Side-chain replacements in a nanobody against a carrier domain-containing protein

The site on this carrier domain-containing protein posed a problem of mixed chemistry. It was a largely helical patch of nonpolar side chains bordered by hydroxyl and charged groups, so a binder had to cover greasy surface while accommodating polar neighbours that would otherwise face water. All structures and binding effects described here were computed, and none was measured.

Target sequence: MATKTEQLRAWLTGLHQEPVTVDDETDLIESGLVTSLQFVQMVMEIERIHGTKLEPGVITIEKMRTVKAIEEAVFQPQPEAV

Starting nanobody (VHH) sequence: QLQLQESGPGLVKPSETLSLTCTVSGGSISEGLVLWGWIRQPPGKGLEWIGHILLNEMTYYEPSLENRVTISVDTSKNQFSLKLSSVTAADTAVYYCARRDIRVGDYHRGQGTLVTVSS

Folding the sequences together gives this model.
């Protein structure tokens, strides 16, 4: 049932006592859903879900800003253009 | 050896802006998942967290100070800074810059610098 992206979304919605909606394009940082402490914890959780440590070049605000960006950078990376 | 050193004026007039710089040596301000922050200790009180910055641009501030505080990074000088506007005598404190890596539990703090707000 739970894909890697679905596992991450479940973790993100569980960060708050109030119900929150996290869709693919919710800005996790600008919305305040993920604080500085939670950002570090999110990277650690992404590594747990994915099964490997992330390379430093992947751990950027741009690539970690949305669930869609994380999916593309980590869970289902796209081939680079030639 | 990683070292943090505060610098800036020790005396600031009421209503003006307190401005401090933390110079980092023996390490890089651009270290990825590390919180670079400011704390202070007013006379006779405990340590108070002011705020911090992550990945050179994600800032987080103590809610009661949020409208007066700015933390920024100058990567070319390996420094980060604190600006606290509209100061009063209540802002008199020893100010410390700090580095925290919550993944491994590392913590480094400068020696502190006293800032007195007085006319």
């Amino acid at each position: 049932m739970a894909t890697k992206t679905e596992q991450l979304r479940a973790w993100l919605t569980g960060l708050h006592q109030e119900p929150v909606t996290v869709d693919d394009e919710t800005d996790l940082i600008e919305s305040g859903l993920v604080t500085s402490l939670q950002f570090v914890q999110m990277v650690m959780e992404i590594e747990r879900i994915h099964g490997t440590k992330l390379e430093p070049g992947v751990i950027t605000i741009e690539k970690m800003r949305t669930v869609k960006a994380i999916e593309e950078a980590v869970f289902q990376p796209q081939p680079e253009a030639v | 050896q990683l070292q943090l050193q505060e610098s800036g004026p020790g005396l600031v007039k009421p209503s003006e802006t307190l401005s401090l710089t933390c110079t980092v040596s023996g390490g890089s301000i651009s270290e990825g998942l590390v919180l670079w922050g400011w704390i202070r200790q007013p006379p006779g009180k405990g340590l108070e967290w002011i705020g911090h910055i992550l990945l050179n641009e994600m800032t987080y501030y103590e809610p009661s100070l949020e409208n007066r505080v700015t933390i920024s990074v100058d990567t070319s000088k390996n420094q980060f800074s604190l600006k606290l506007s509209s100061v009063t005598a209540a802002d008199t404190a020893v100010y410390y810059c700090a580095r925290r890596d919550i993944r491994v539990g590392d913590y480094h703090r400068g020696q502190g610098t006293l800032v007195t707000v007085s006319s």

Residues were numbered sequentially along each chain, not by an antibody scheme. Every replacement was made in the binder, and each step was built on and compared with the current lead, initially the starting sequence.

Step 1. Met58Ile replaced a CDR2 methionine that lay against target Ile29, Phe39 and Ile61. The variant was expected to bind more weakly than the current lead and was set aside. It could not be placed reliably on the target, so no contacts explained the loss, though a β-branched side chain may have fitted less easily than flexible methionine.

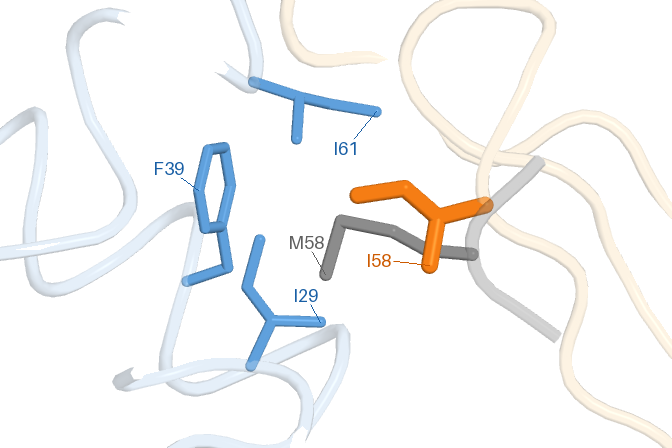
Met58Ile beside target Ile29, Phe39 and Ile61, with the old side chain in gray, the new one in orange and target residues in blue. The close-ups each come from a single predicted structure, whose polar contacts are dashed; a bond that most other predictions lack is treated as absent in the text.

Step 2. Leu35Phe, at a CDR1 leucine that only grazed target Ser36, was combined with the same Met58Ile. For this binder, the pair was predicted to hinder binding severely and was dropped. Again no dependable binding geometry emerged, and the effect of the phenylalanine alone remained unknown.

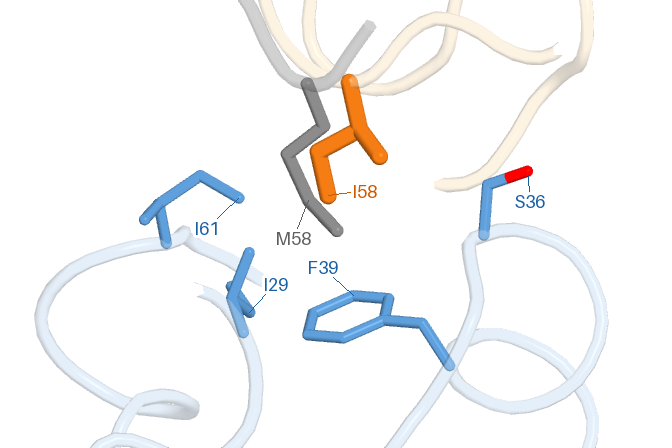
Met58Ile with target Ile29, Ser36, Phe39 and Ile61.

Step 3. Tyr60Glu replaced a CDR2 ring that rested on target Thr35. The model estimated that it boosted binding greatly, and the variant became the current lead. Glu60 hydrogen-bonded to both the backbone and the side chain of target Ser36, while binder Arg103 lost its salt bridge to target Glu47. This polar spot probably suited a slimmer hydrogen-bonding group better than a bulky ring.

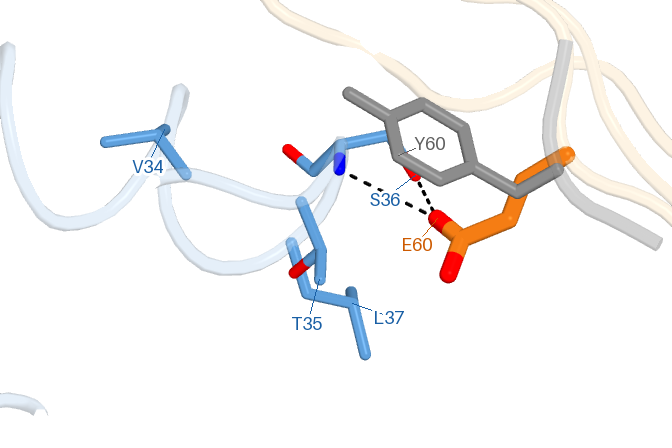
Tyr60Glu with target Val34, Thr35, Ser36 and Leu37.

Step 4. Leu33Met and Arg103Ile were made together. Leu33 in CDR1 touched target Phe39, Val40, Val43 and Ile59, and Arg103 in CDR3 touched target Val40 and Met44. The predicted outcome for target engagement was a large loss, and neither was kept. Both new side chains retained the old partners, so the contacts did not explain the result.

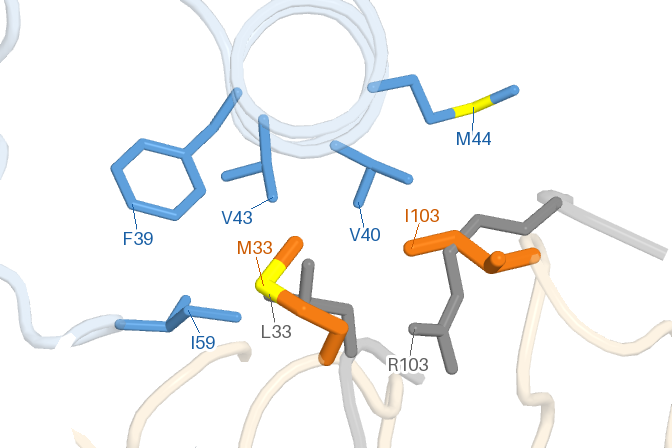
Leu33Met and Arg103Ile with target Phe39, Val40, Val43, Met44 and Ile59.

Step 5. Leu33Trp, in that same nonpolar cluster, was paired with Glu57Phe, at a CDR2 glutamate lying against target Ile61. One would expect this variant to bind far more weakly than the current lead, which stayed in place. The model found no convincing pose. Tryptophan may have crowded the cluster, but the two replacements were not separated.

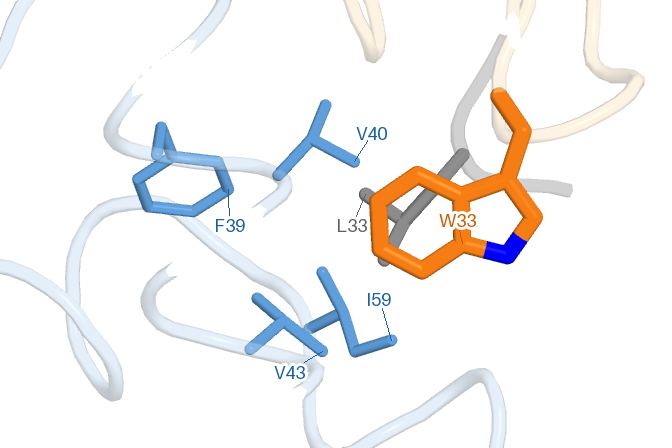
Leu33Trp with target Phe39, Val40, Val43 and Ile59.

Step 6. Glu57Met and Glu60Ser replaced two acidic residues, the first touching target Ile61 and the second hydrogen-bonded to target Ser36. Together they were predicted to hinder binding greatly and were discarded. Met57 added target Ile29, but Ser60 scarcely reached target Ser36, and binder His52 lost its hydrogen bond to that serine. The nanobody shifted, its Gly32 forming backbone hydrogen bonds with target Pro56 and Ile59. Those gains apparently did not make up for the loosened hold on the serine.

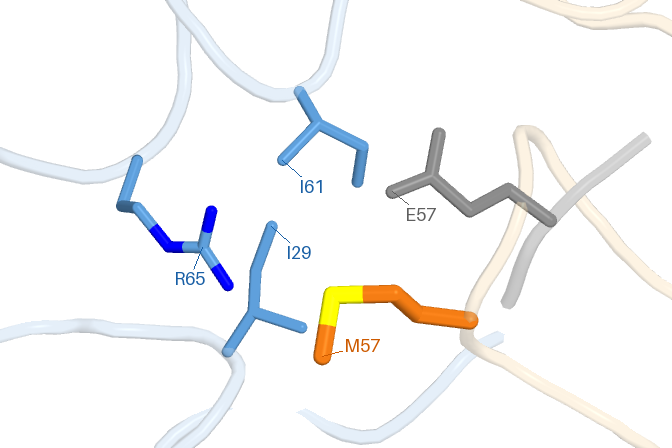
Glu57Met with target Ile29, Ile61 and Arg65.

Step 7. Leu33Tyr alone replaced the leucine that sat among target Phe39, Val40, Val43 and Ile59. The model estimated that it diminished binding, so leucine stayed. Tyr33 reached target Met44 and hydrogen-bonded to target Glu47 but left Phe39, while binder Arg103 traded target Val40 for a Glu47 salt bridge near the like-charged target Lys53. The new polar bonds seemingly did not repay the disturbed nonpolar packing.

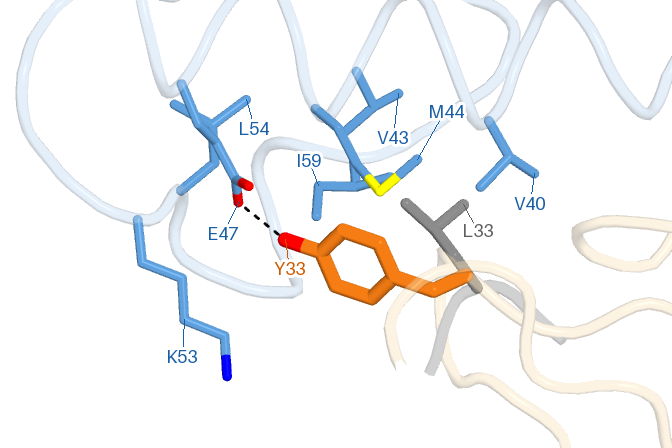
Leu33Tyr with target Val40, Val43, Met44, Glu47, Lys53 and Ile59.

Step 8. Leu35Phe was made alone, at a leucine that touched target Leu37 in the current lead. The computed outcome was an improvement, and Phe35 was carried forward with Glu60. The ring covered target Ser36, Leu37 and Val40, although binder Met58 lost contact with target Thr35. It probably filled space that leucine left open, a benefit not seen in step 2 alongside Ile58 and Tyr60.

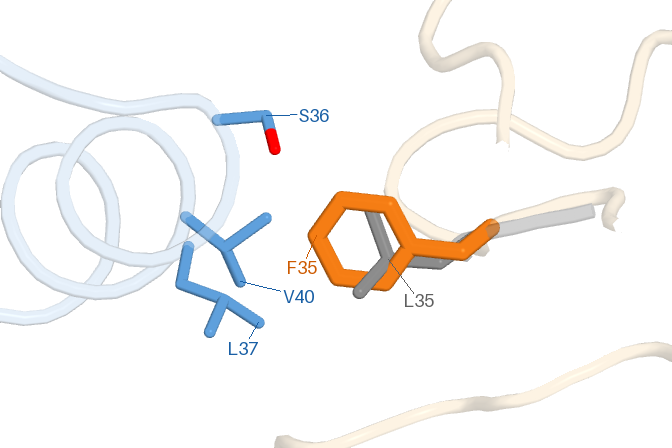
Leu35Phe with target Ser36, Leu37 and Val40.

Step 9. Phe35Val exchanged that ring, lying on target Ser36, Leu37 and Val40, for a short branched side chain. The variant was expected to bind much more weakly and was not kept. Val35 made no lasting target contact, and binder Arg103 left target Val40. Salt bridges formed from binder Glu57 to target Arg65 and from binder Arg103 to target Glu47, but apparently could not replace the packing.

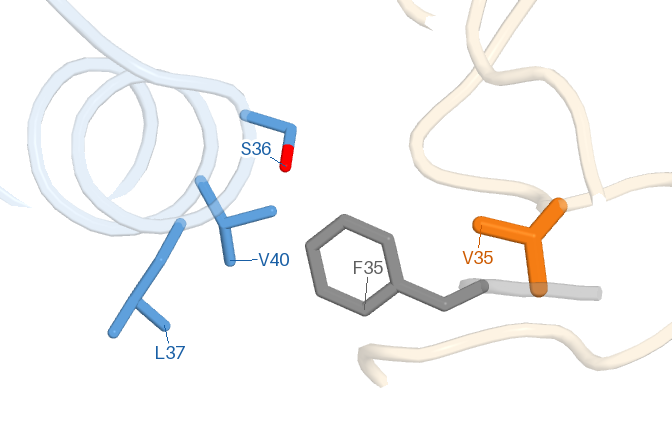
Phe35Val with target Ser36, Leu37 and Val40.

Step 10. Phe35Leu returned the same ring to leucine, and Ile102Leu altered a CDR3 residue touching target Leu37 and Val40. The pair was predicted to hinder binding strongly and was dropped. Leu102 kept both partners, whereas Leu35 merely brushed target Leu37, and binder Arg103 again exchanged target Val40 for Glu47. Losing the ring likely contributed, though a cost from Leu102 could not be excluded.

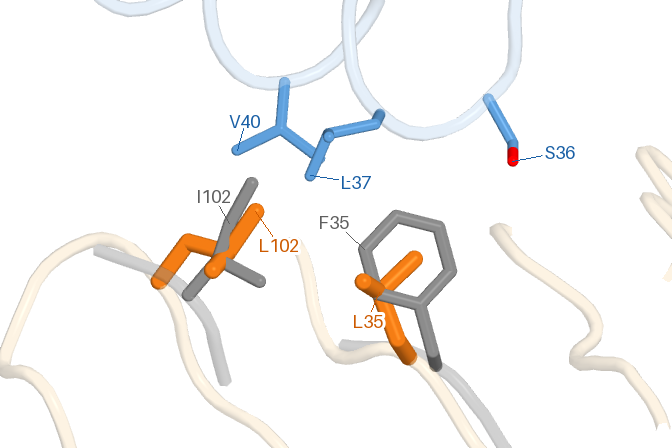
Ile102Leu and Phe35Leu with target Ser36, Leu37 and Val40.

Step 11. Phe35Ser put a small polar residue where the ring met target Ser36, Leu37 and Val40. The model estimated sharply diminished binding, and the current lead stood. Ser35 found no stable partner on the target, and the pose moved, giving binder Gly32 the backbone bonds seen in step 6. Binder His52 released target Ser36, and binder Leu54 left target Phe39 and Val40, suggesting that the ring had helped to seat its neighbours.

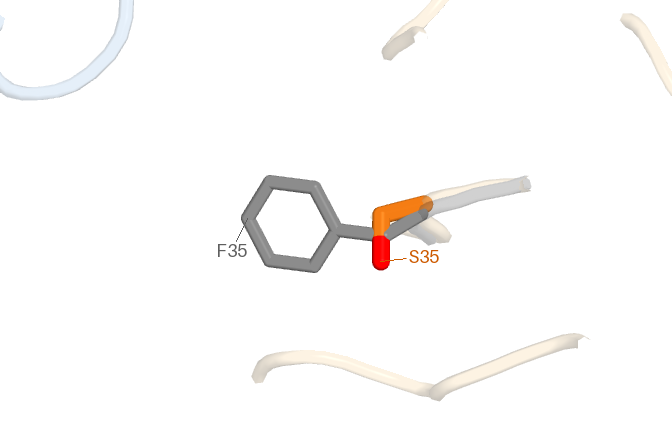
Phe35Ser, with the old binder laid onto the new pose and no target residue near enough to draw.

Step 12. Leu54Asn replaced a CDR2 leucine nestled against target Phe39 and Val40. The predicted outcome was a large loss, so leucine was retained. No trustworthy structure was available to inspect. Asparagine is close to leucine in size, which made the cost of burying an amide against nonpolar surface a plausible cause.

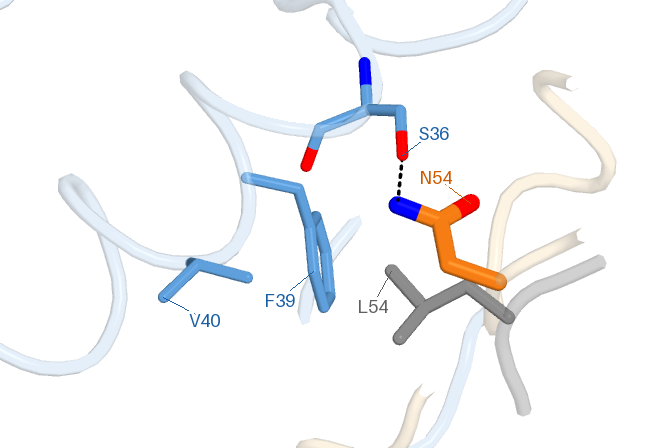
Leu54Asn with target Ser36, Phe39 and Val40.

Step 13. Met58Tyr was combined with Arg103Val. The methionine touched target Ile29, Ser36, Phe39 and Ile61, and the arginine lay along target Val40 and Met44. One would expect this variant to bind far more weakly, and it was set aside. Its placement was uncertain, and neither replacement could be singled out, although a need for flexibility at binder position 58 would agree with step 1.

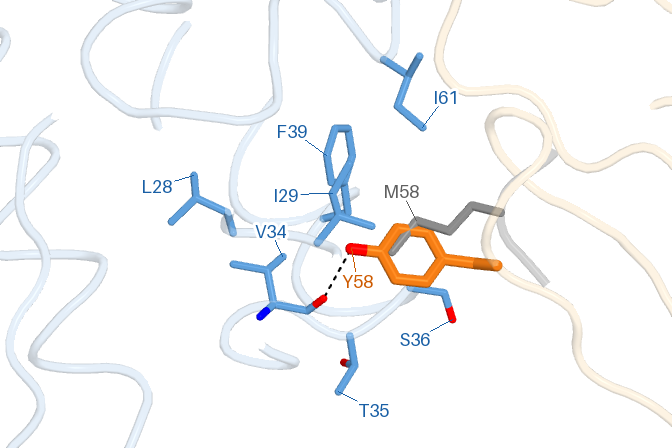
Met58Tyr with target residues including Ile29, Ser36, Phe39 and Ile61.

Step 14. Phe35Tyr added a hydroxyl to the ring covering target Ser36, Leu37 and Val40. For this binder, it was computed to hinder binding greatly, and phenylalanine stayed. Tyr35 kept all three contacts and added hydrogen bonds to the backbone of target Ser36 and Leu37, so contacts alone did not account for the loss. Stripping water from the hydroxyl may have cost more than those bonds returned.

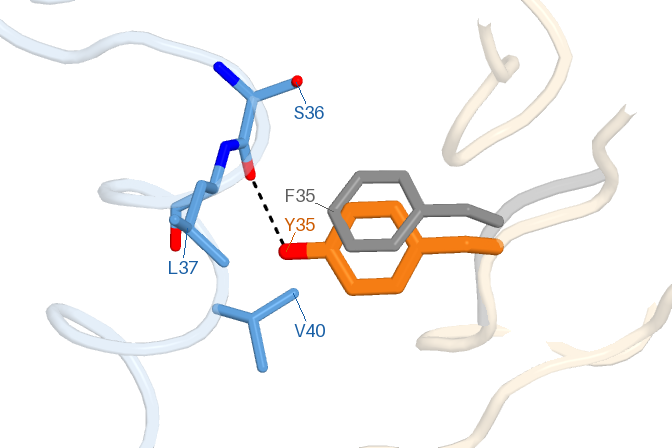
Phe35Tyr with target Ser36, Leu37 and Val40.

Step 15. Leu33Arg changed the leucine among target Phe39, Val40, Val43 and Ile59, while Leu55Val shortened a CDR2 leucine touching target Phe39 and Ile61. The model estimated that the pair diminished binding greatly, and neither was kept. No reliable pose emerged. A charge in the nonpolar cluster, the shorter reach of valine, or both could have been responsible.

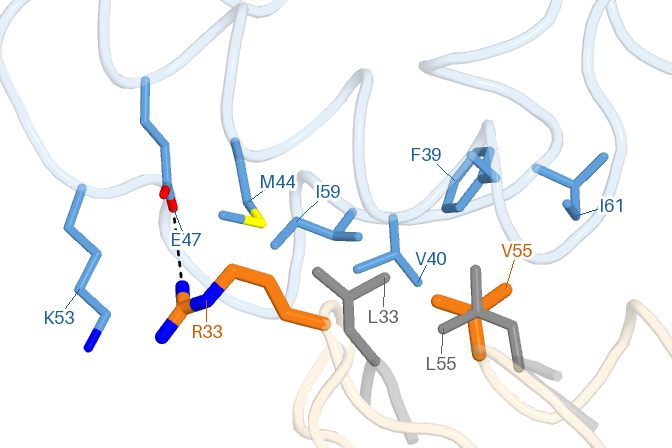
Leu33Arg and Leu55Val with target Phe39, Val40, Met44, Glu47, Lys53, Ile59 and Ile61.

Step 16. Glu57Tyr and Ile102Pro replaced the glutamate beside target Ile61 and the isoleucine on target Leu37 and Val40. The predicted outcome was an improvement, and both entered the current lead. Tyr57 lay against target Ile29 and Ile61 and hydrogen-bonded to target Glu30 and Arg65. Pro102 kept only Val40, while binder Glu60 settled against target Thr35 and Ser36. Tyrosine plausibly suited this boundary between nonpolar and charged surface, but proline may also have stiffened CDR3, and the credit could not be divided.

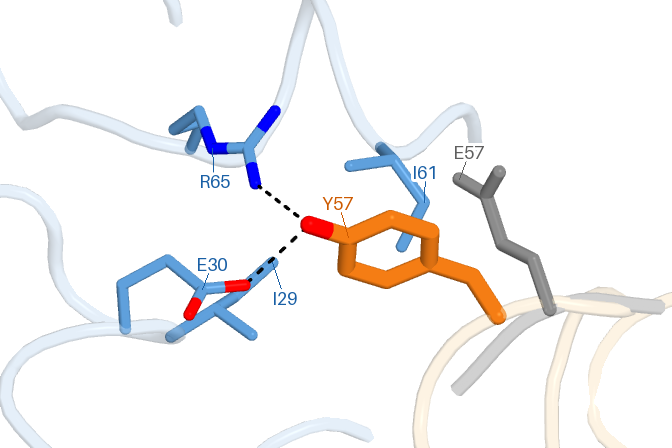
Glu57Tyr with target Ile29, Glu30, Ile61 and Arg65.

Step 17. Glu60Ser shortened the residue that touched target Thr35 and hydrogen-bonded to the backbone and side chain of target Ser36. The variant was expected to bind about as tightly as the current lead, which kept Glu60. Ser60 still hydrogen-bonded to target Ser36, suggesting that a polar partner sufficed without a charge. The loss in step 6 may therefore have reflected Met57 or the different surrounding residues.

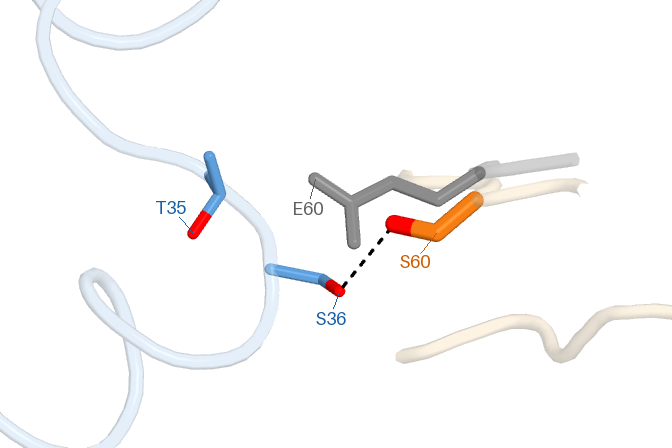
Glu60Ser with target Thr35 and Ser36.

The best design overall was that of step 16, carrying Leu35Phe, Glu57Tyr, Tyr60Glu and Ile102Pro. It was predicted to bind far better than the start, and its interface was modelled with confidence.

Final sequence: QLQLQESGPGLVKPSETLSLTCTVSGGSISEGLVFWGWIRQPPGKGLEWIGHILLNYMTEYEPSLENRVTISVDTSKNQFSLKLSSVTAADTAVYYCARRDPRVGDYHRGQGTLVTVSS

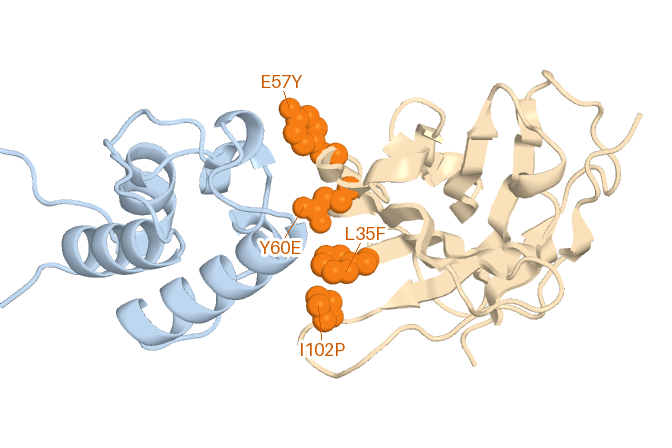
The whole final complex, with the target in pale blue, the binder in pale orange and the side chains that differ from the start as orange spheres.

The predictions favored a nonpolar centre over target Phe39 and Val40 and their neighbours, supplied by binder Leu33, Phe35, Leu54, Leu55 and Met58. Position 35 did best with an aromatic ring lacking a hydroxyl, and single replacements supported leucine at 33 and 54 and methionine at 58. At the rim, the favored designs hydrogen-bonded to target Ser36 through binder His52 and either glutamate or serine at 60. Binder Tyr57, spanning nonpolar and charged partners, was favored together with Pro102, while binder Arg103 lay on target Val40 and Met44 but was never varied alone.

The predictions disfavored small or hydroxyl-bearing residues at binder position 35, asparagine at 54, isoleucine at 58 and tyrosine at 33 or 60. Tryptophan, arginine and methionine at 33 also fared poorly, though only paired replacements tested them. Extra hydrogen bonds and salt bridges did not rescue variants that gave up packing at the centre.